The target, a DUF4288 domain-containing protein from Bacteroidota: MTKLPEGMNWYLAKLVYQIVTGEGRHMPQFDIQYRLIRAEDTSWALEKAQILGKMGETSFSNVKNELVRWKFLAVEDISRIASLDDGEQVYGQIVEPGDPGEYVAMTRAKARRILEARAIGE

The starting binder, a nanobody: EVQLVESGGGLVQAGGSLRLFCAASGFTASDYYIAWLRQAPGKRREWVALIKTDGSTSYADSVKDRFTISRDNAKNTVSLQMNSLKPEDTAIYFCARFKGYDLDLWGQGTQVTVSS

Predicted complex (target, then binder):
Amino acid sequence: MTKLPEGMNWYLAKLVYQIVTGEGRHMPQFDIQYRLIRAEDTSWALEKAQILGKMGETSFSNVKNELVRWKFLAVEDISRIASLDDGEQVYGQIVEPGDPGEYVAMTRAKARRILEARAIGE
Amino acid sequence: EVQLVESGGGLVQAGGSLRLFCAASGFTASDYYIAWLRQAPGKRREWVALIKTDGSTSYADSVKDRFTISRDNAKNTVSLQMNSLKPEDTAIYFCARFKGYDLDLWGQGTQVTVSS
Repeated sequence: MTKLPEGMNWYLAKLVYQIVTGEGRHMPQFDIQYRLIRAEDTSWALEKAQILGKMGETSFSNVKNELVRWKFLAVEDISRIASLDDGEQVYGQIVEPGDPGEYVAMTRAKARRILEARAIGE
Repeated sequence: EVQLVESGGGLVQAGGSLRLFCAASGFTASDYYIAWLRQAPGKRREWVALIKTDGSTSYADSVKDRFTISRDNAKNTVSLQMNSLKPEDTAIYFCARFKGYDLDLWGQGTQVTVSS
């Protein structure tokens, strides 16, 4: 895919935004974005990710003329990606949910929604 | 030839103020996102402030409400007003340009020293 310049590494940065609507009548929303970052080391990758988070702050008026803002909260996670090749892992998380049976059921429900979306959109 | 040149650094007492300038040559500063970064002795570079093409600004938490980034389109310069300076603000200050998502152009830096 994309070739990495010499002396550089790939990092995956998890950026978290809060979506703020002017009147505050909406339930709080958060936007989680993952970004690929080229950097020489983890320290610079983190600084670059923080800048990119600020760059991504935006606002617009919705159809009700309410100001909607993406407010950058933080870089929640940053990790080095060893390889960007077919089948390579770019992100992983181990979770210990309070109700494993419910977690499994929810996981399967989400998977079914992907199949339903493909059947409708194709 | 494209370049960024910082100026305005110097020695100032704690609580004082200083204004840094970043002069752009060979390109129009308002077409790019411009950032100020700093590097203290023995520390890694950290970002300080950002000004976007639409004029909106963002700041690192450590300088928020004390520093103000601004742009003068007529002079093709970006400046950083630094108020209420602290000894921990001592650093070499750099301005840099984003092209896409990379910082592709850097100035040589200007030294700011804040004494107690």

The site was a mostly helical stretch of the target, from Ser43 to Met55, with Glu57 in the following loop. It presented hydrophobic side chains (Trp44, Ile51, Leu52, Met55) among charged ones (Glu47, Lys48, Lys54). Binder framework residues met the Trp44 end, while the CDR loops gathered around Met55. Numbering runs sequentially along each chain, without an antibody scheme.

All structures and changes in binding were computed, and none was measured. Each variant carried mutations in the binder and was compared with the parent sequence, the best design up to that point.

## Variant 1: L50W, K52M

My read on L50W with K52M was a probable loss in predicted affinity. Both CDR2 residues had rested on target Met55, and binder Lys52 had also hydrogen-bonded to the target backbone at Lys54, Met55 and Glu57. Methionine cannot donate those bonds, and tryptophan may have been too bulky, but the variant had no reliable pose in which to check either idea.

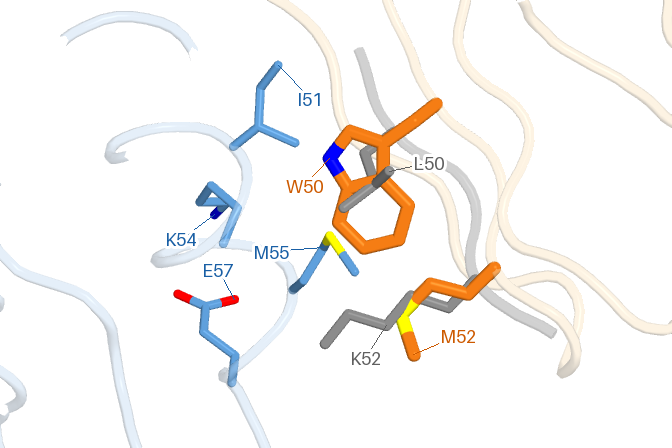
L50W and K52M near target Ile51, Lys54, Met55 and Glu57, with old side chains gray, new ones orange and target residues blue. In every panel, a dashed line is a polar contact in that particular model; only those that persist from model to model count as bonds in the text.

## Variant 2: D102P, L103I

D102P and L103I, in CDR3, greatly weakened predicted binding. Binder Asp102 had formed salt bridges with target Arg38 and Lys48, and binder Leu103 had lain against target Trp44. No dependable pose emerged. Proline removes the charge and restricts the backbone, which plausibly mattered more than exchanging leucine for its isomer.

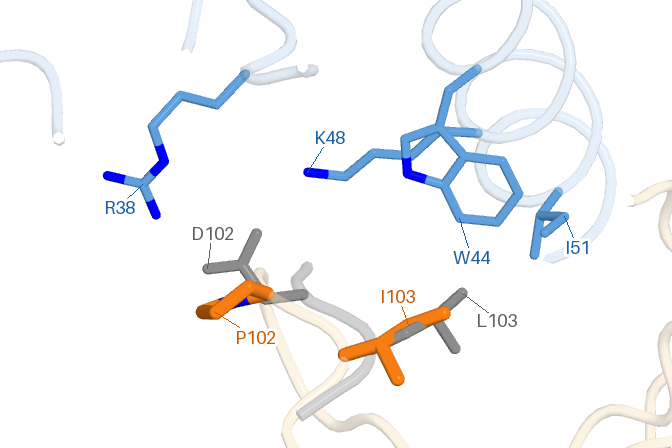
D102P and L103I laid onto the parent's pose, near target Arg38, Trp44, Lys48 and Ile51.

## Variant 3: F98L, Y101W

With F98L and Y101W, the model gave looser binding. Binder Leu98 still touched target Ile51 and Met55, while binder Trp101 kept target Leu52 and Met55 and added Arg35. No partner was lost, so the contacts did not explain the decline. Leucine may have covered the hydrophobic patch less fully than a ring.

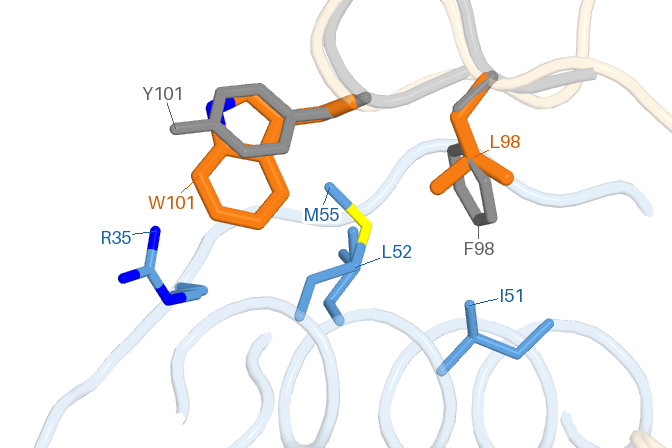
F98L and Y101W beside target Arg35, Ile51, Leu52 and Met55.

## Variant 4: L50N, G100F

L50N with G100F was strongly unfavorable for predicted binding. Binder Leu50 had packed against target Met55, which binder Gly100 only grazed. The variant could not be placed with confidence. A polar amide is a poor partner for methionine, and phenylalanine may have strained a CDR3 turn that relied on glycine.

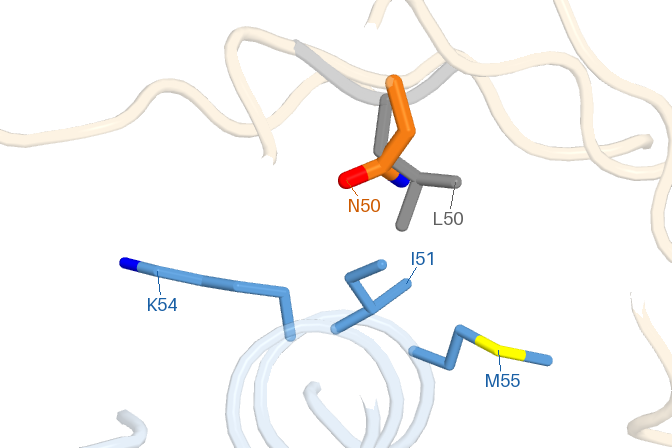
L50N laid onto the parent's pose, near target Ile51, Lys54 and Met55.

## Variant 5: Y33V, S58P

For Y33V with S58P, the prediction was a gain in affinity. Binder Val33, in CDR1, kept the contact with target Met55, and Pro58, in CDR2, kept that with target Lys54. Binder Leu50 gained target Ile51, while binder Lys52 lost its bond to the target's Lys54 backbone. A smaller side chain or a stiffer loop may have improved the fit. Both mutations entered the parent sequence.

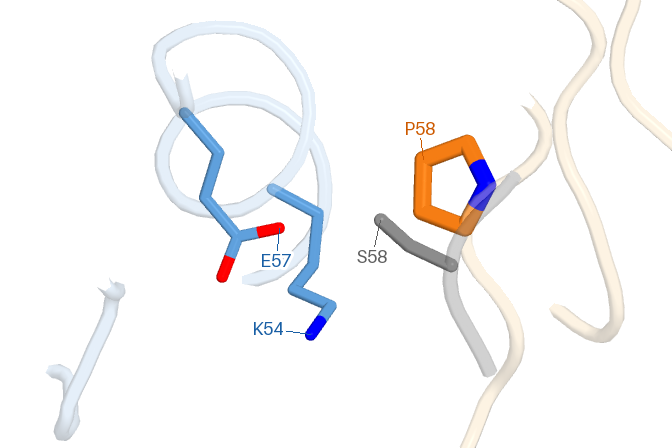
S58P beside target Lys54 and Glu57.

## Variant 6: V33P, P58A

V33P and P58A left predicted binding about as it was. Binder Pro33 and Ala58 still met target Met55 and Lys54, respectively. Binder Leu50 picked up target Met55, Phe98 reached target Leu52, and Lys52 regained its missing backbone bond, all without clear benefit. Both positions seemed to accept more than one small nonpolar residue. The parent sequence stood.

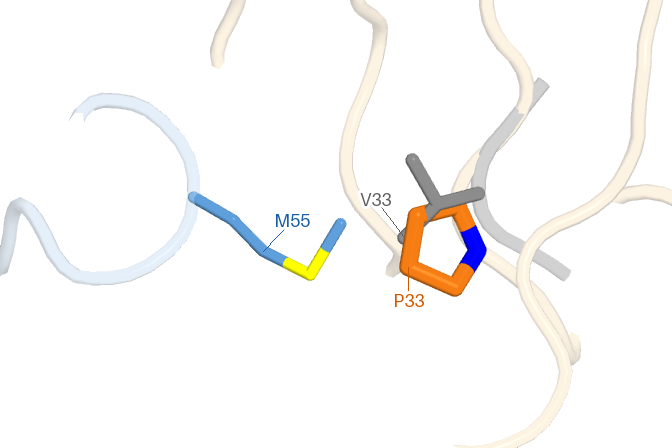
V33P beside target Met55.

## Variant 7: L50F, P58S, F98Y, Y101W

Introducing L50F, P58S, F98Y and Y101W loosened modelled binding. Binder Phe50 added target Lys54 and Met55, and Trp101 added target Ile37 and Lys48. However, binder Tyr98 lost target Ile51, Ser58 scarcely reached target Lys54, and binder Leu37, Arg45 and Leu103 all left target Trp44. The larger rings may have tilted the nanobody away from that end of the site.

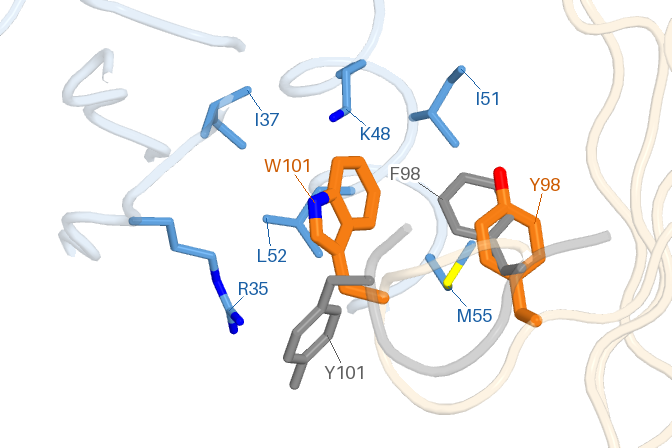
F98Y and Y101W among target Arg35, Ile37, Lys48, Ile51, Leu52 and Met55.

## Variant 8: V33D, L103I

V33D with L103I was predicted to be unfavorable. Binder Ile103 kept the contact with target Trp44, but Asp33 nearly lost target Met55, and binder Leu50 shifted from target Ile51 to Met55. A carboxylate is costly to shield from water beside a hydrophobic residue, making V33D the likelier cause.

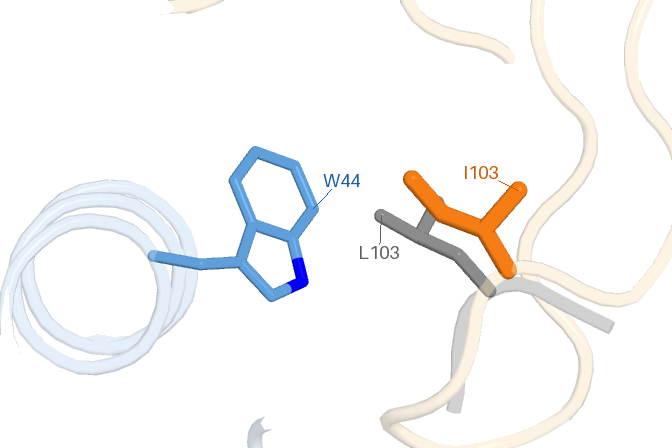
L103I beside target Trp44.

## Variant 9: L50I, Y59K, G100L, Y101F

I read L50I, Y59K, G100L and Y101F as a large loss in predicted affinity. Binder Ile50 met target Met55 instead of Ile51, and Leu100 lacked even glycine's slight contact with Met55. Binder position 59 still only brushed target Lys54, and position 101 stayed on target Leu52. These small shifts did not account for the drop, though positions 50 and 100 had also changed together in variant 4.

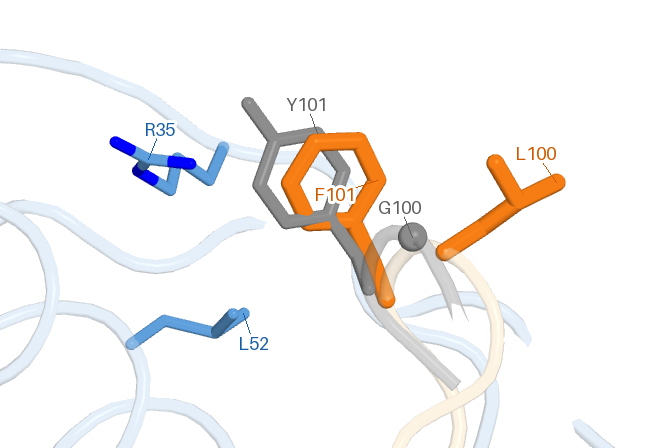
G100L and Y101F near target Arg35 and Leu52.

## Variant 10: I51F, F98W

I51F and F98W strengthened computed binding. Binder position 51 made no lasting target contact before or after, whereas Trp98 spanned target Ile51, Leu52 and Met55, adding Leu52. Binder Lys52 recovered its bond to the target's Lys54 backbone, although Tyr101 left target Leu52 and Asp102 lost target Arg38. The broad indole probably suited the hydrophobic patch, but an indirect effect of I51F remained possible. Both mutations were carried forward.

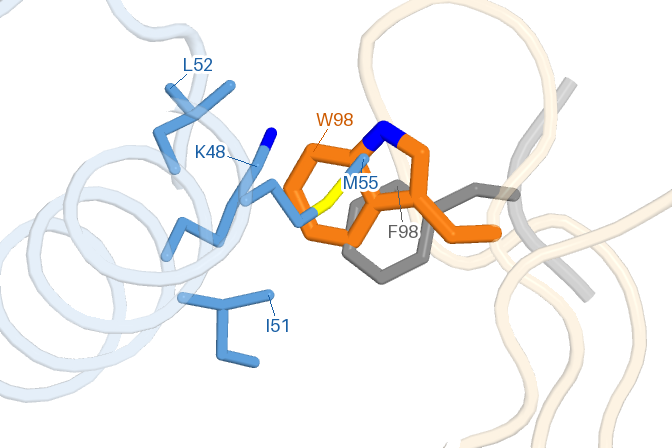
F98W beside target Lys48, Ile51, Leu52 and Met55.

## Variant 11: I34W, K52R

When I34W and K52R were introduced, predicted binding became much looser. Binder position 34, in CDR1, stayed out of steady contact with the target. Binder Arg52 kept the packing on target Met55 and the backbone bonds to Met55 and Glu57, but lost the one to Lys54. That seemed too little for so large a decline, and two bigger side chains may have crowded the loops.

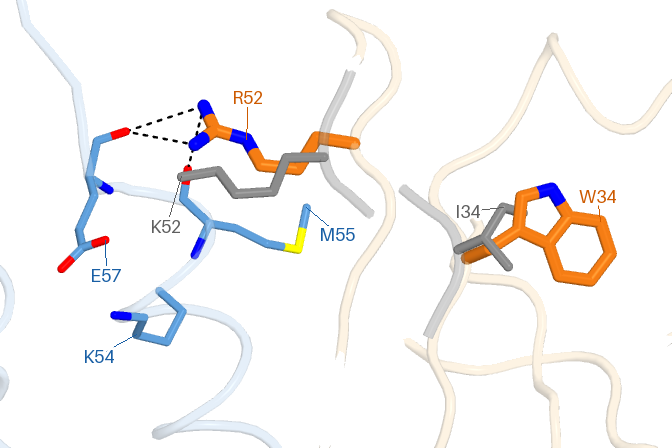
I34W and K52R near target Lys54, Met55 and Glu57.

## Variant 12: P58A, K99R

P58A with K99R was essentially neutral for predicted binding. Binder Ala58 lay on target Lys54 as proline had, and CDR3 position 99 did not engage the target with either side chain. Binder Lys52 lost its backbone bonds to target Met55 and Glu57, so the full set was apparently dispensable here. Neither mutation was adopted.

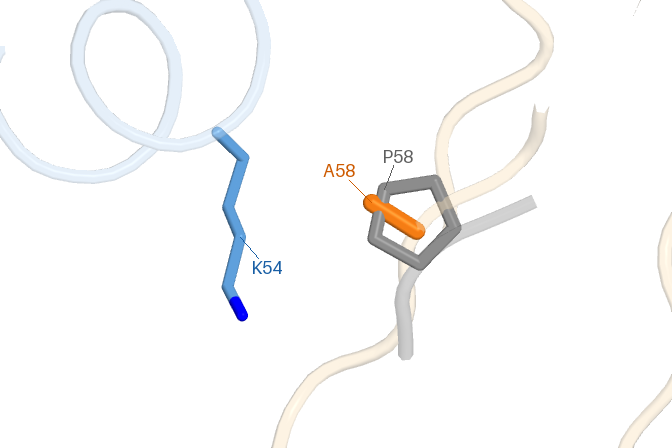
P58A beside target Lys54.

## Variant 13: V33N, P58S, W98F, K99P

My reading of V33N, P58S, W98F and K99P was a steep fall in predicted affinity. Binder Asn33 and Ser58 kept their partners, and Pro99 made no steady contact, but Phe98 gave up target Leu52. Binder Leu103 left target Trp44, Leu50 slid from target Ile51 to Lys54 and Met55, and Lys52 lost a backbone bond. A new salt bridge from binder Arg45 to target Glu40 did not compensate. Reduced hydrophobic cover and a proline in CDR3 were both plausible causes.

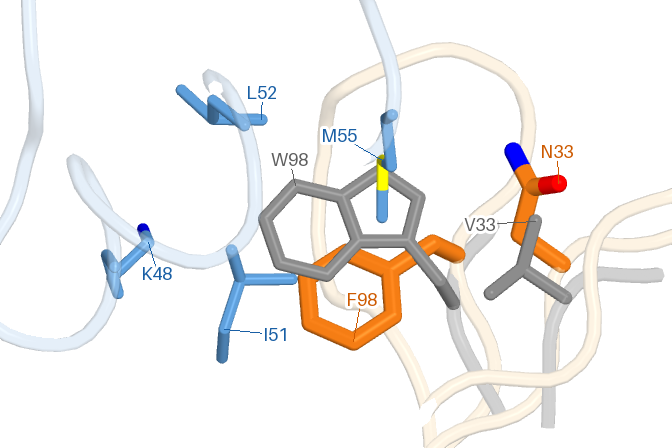
V33N and W98F near target Lys48, Ile51, Leu52 and Met55.

## Variant 14: K52R, P58A

K52R and P58A weakened modelled binding. Binder Arg52 formed a salt bridge with target Glu57 and kept the backbone bond to Lys54, but lost the other two and the packing on Met55. Binder Ala58 stayed on target Lys54, joined by Leu50. Since P58A had appeared in two neutral variants, arginine was the likelier burden.

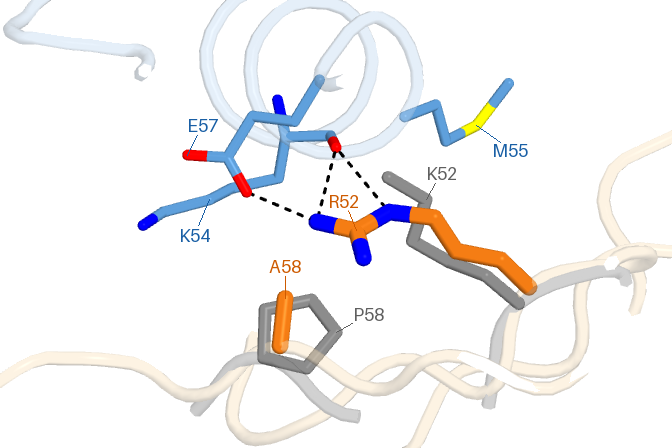
K52R and P58A beside target Lys54, Met55 and Glu57.

## Variant 15: K52R, K99R

With K52R and K99R in place, the prediction was looser binding. Binder Arg52 made the same contacts as in variant 11, Arg99 found no steady partner, and Arg45 gained a salt bridge to target Glu40. K99R had been tolerated in variant 12, so this again suggested that arginine fitted position 52 poorly in this parent sequence.

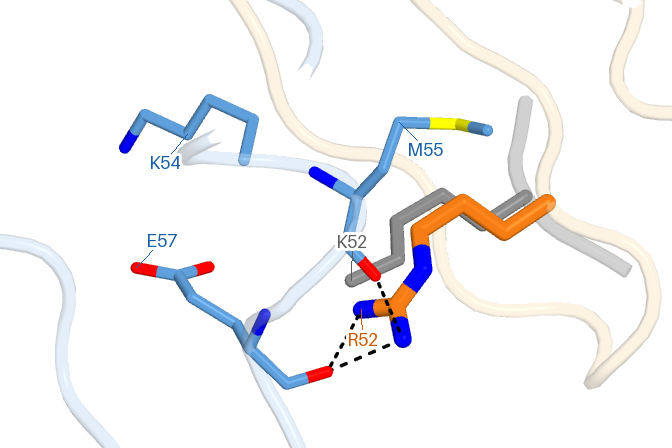
K52R beside target Lys54, Met55 and Glu57.

## Variant 16: K52R, D102Y

K52R with D102Y was highly unfavorable in the prediction. In the parent, binder Lys52 had bonded to the target backbone, and Asp102 had packed against target Lys48 and paired with its charge. The variant gave no trustworthy pose. Tyrosine removed that charge and added bulk, which may have compounded the cost of arginine.

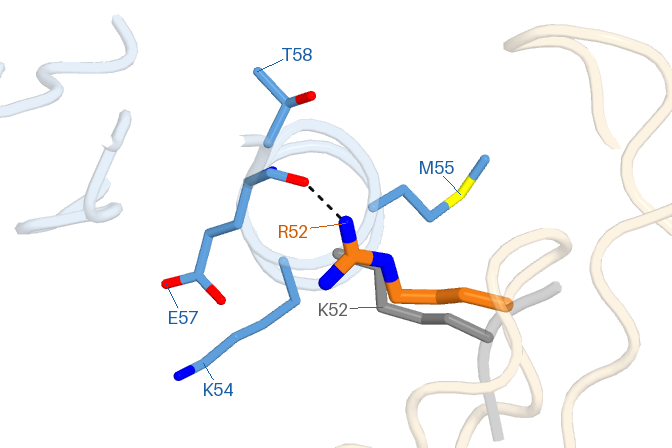
K52R near target Lys54, Met55, Glu57 and Thr58.

## Variant 17: V33G, I34W, K52R, P58A

For V33G, I34W, K52R and P58A, I read a gain in predicted affinity. Binder Gly33 gave up target Met55, Trp34 just reached it, and Ala58 only skimmed target Lys54. Binder Arg52 now combined the salt bridge to target Glu57 with packing on Met55 and a backbone bond to Lys54. Binder Leu50 gained target Met55 and Tyr101 regained target Leu52, while Leu103 left target Trp44.

Three of these mutations had appeared in variants 11 and 14, both predicted losses. Removing the side chain at position 33 may have made room for tryptophan and arginine, though V33G was never tested alone. All four entered the parent sequence.

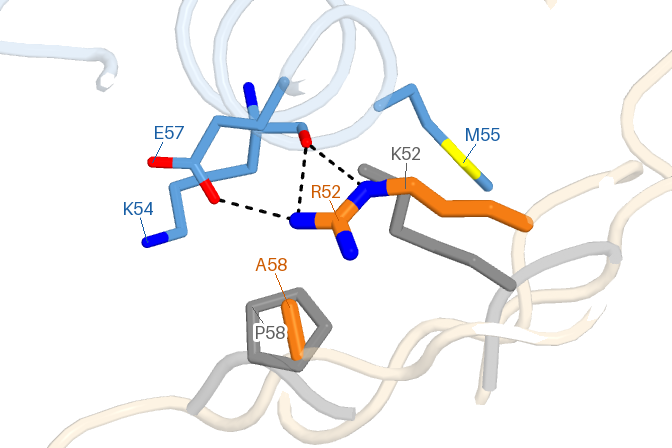
K52R and P58A beside target Lys54, Met55 and Glu57.

## Variant 18: Y101H, D102N

Y101H and D102N made no real difference to computed binding. Binder His101 stayed on target Leu52, and Asn102 replaced the salt bridge to target Lys48 with a hydrogen bond. A small polar acceptor therefore seemed sufficient at 102, even without a charge. The parent sequence was kept.

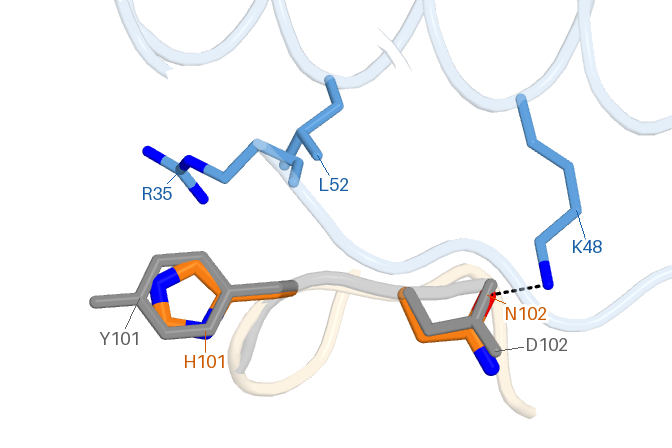
Y101H and D102N near target Arg35, Lys48 and Leu52.

## Variant 19: R52D, A58R, Y101F, D102Y

Introducing R52D, A58R, Y101F and D102Y loosened predicted binding sharply. No reliable pose was found, so any explanation rested on the parent's geometry. Binder Asp52 would face target Glu57, and binder Arg58 would approach target Lys54, bringing like charges together twice. Binder Tyr102 would forfeit the salt bridge to target Lys48, while Phe101 had retained target Leu52 in variant 9.

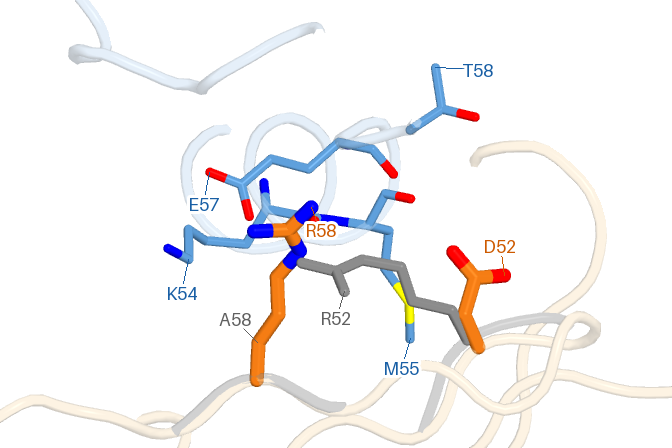
R52D and A58R laid onto the parent's pose, near target Lys54, Met55, Glu57 and Thr58.

## What the target wanted

The best design was variant 17: EVQLVESGGGLVQAGGSLRLFCAASGFTASDYGWAWLRQAPGKRREWVALFRTDGSTAYADSVKDRFTISRDNAKNTVSLQMNSLKPEDTAIYFCARWKGYDLDLWGQGTQVTVSS

It differed from the start by Y33G, I34W, I51F, K52R, S58A and F98W. Its predicted binding was far better, and its interface was modelled with confidence.

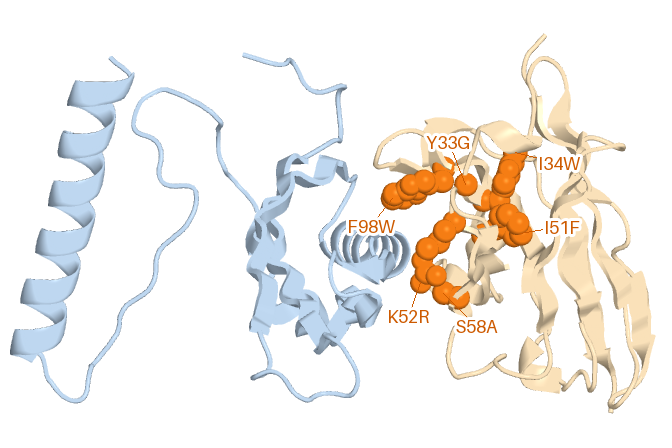
The final complex, with the target pale blue, the binder pale orange and side chains that differ from the start as orange spheres.

The predictions favored hydrophobic cover along the target's helical face. Binder Trp98 spanned target Ile51, Leu52 and Met55, supported by Leu50 on Lys54 and Met55 and by a ring at 101 on Leu52. The unchanged framework held the rest: binder Leu37, Arg45 and Trp106 lay on target Trp44, and Arg44 hydrogen-bonded to target Ser43. Binder Trp47 packed against target Ile51 and Lys54, with a backbone hydrogen bond to Glu47.

Around this core, they favored aspartate or asparagine at binder position 102, facing target Lys48, and a positively charged hydrogen-bond donor at 52, facing the target backbone from Lys54 to Glu57. Lysine served there, and arginine appeared in a predicted gain only together with Gly33, Trp34 and Ala58. Small nonpolar residues or glycine suited position 33, and proline or alanine suited 58.

The predictions argued against replacing binder Leu50 or Gly100, placing aspartate or asparagine at 33, putting tryptophan at 101 or proline or tyrosine at 102, and setting like charges against target Lys54 or Glu57. Each of these came with other mutations, so the warnings remained inferences. Extra contacts at one spot did not ensure a predicted gain, and a side chain's value appeared to depend on its neighbors.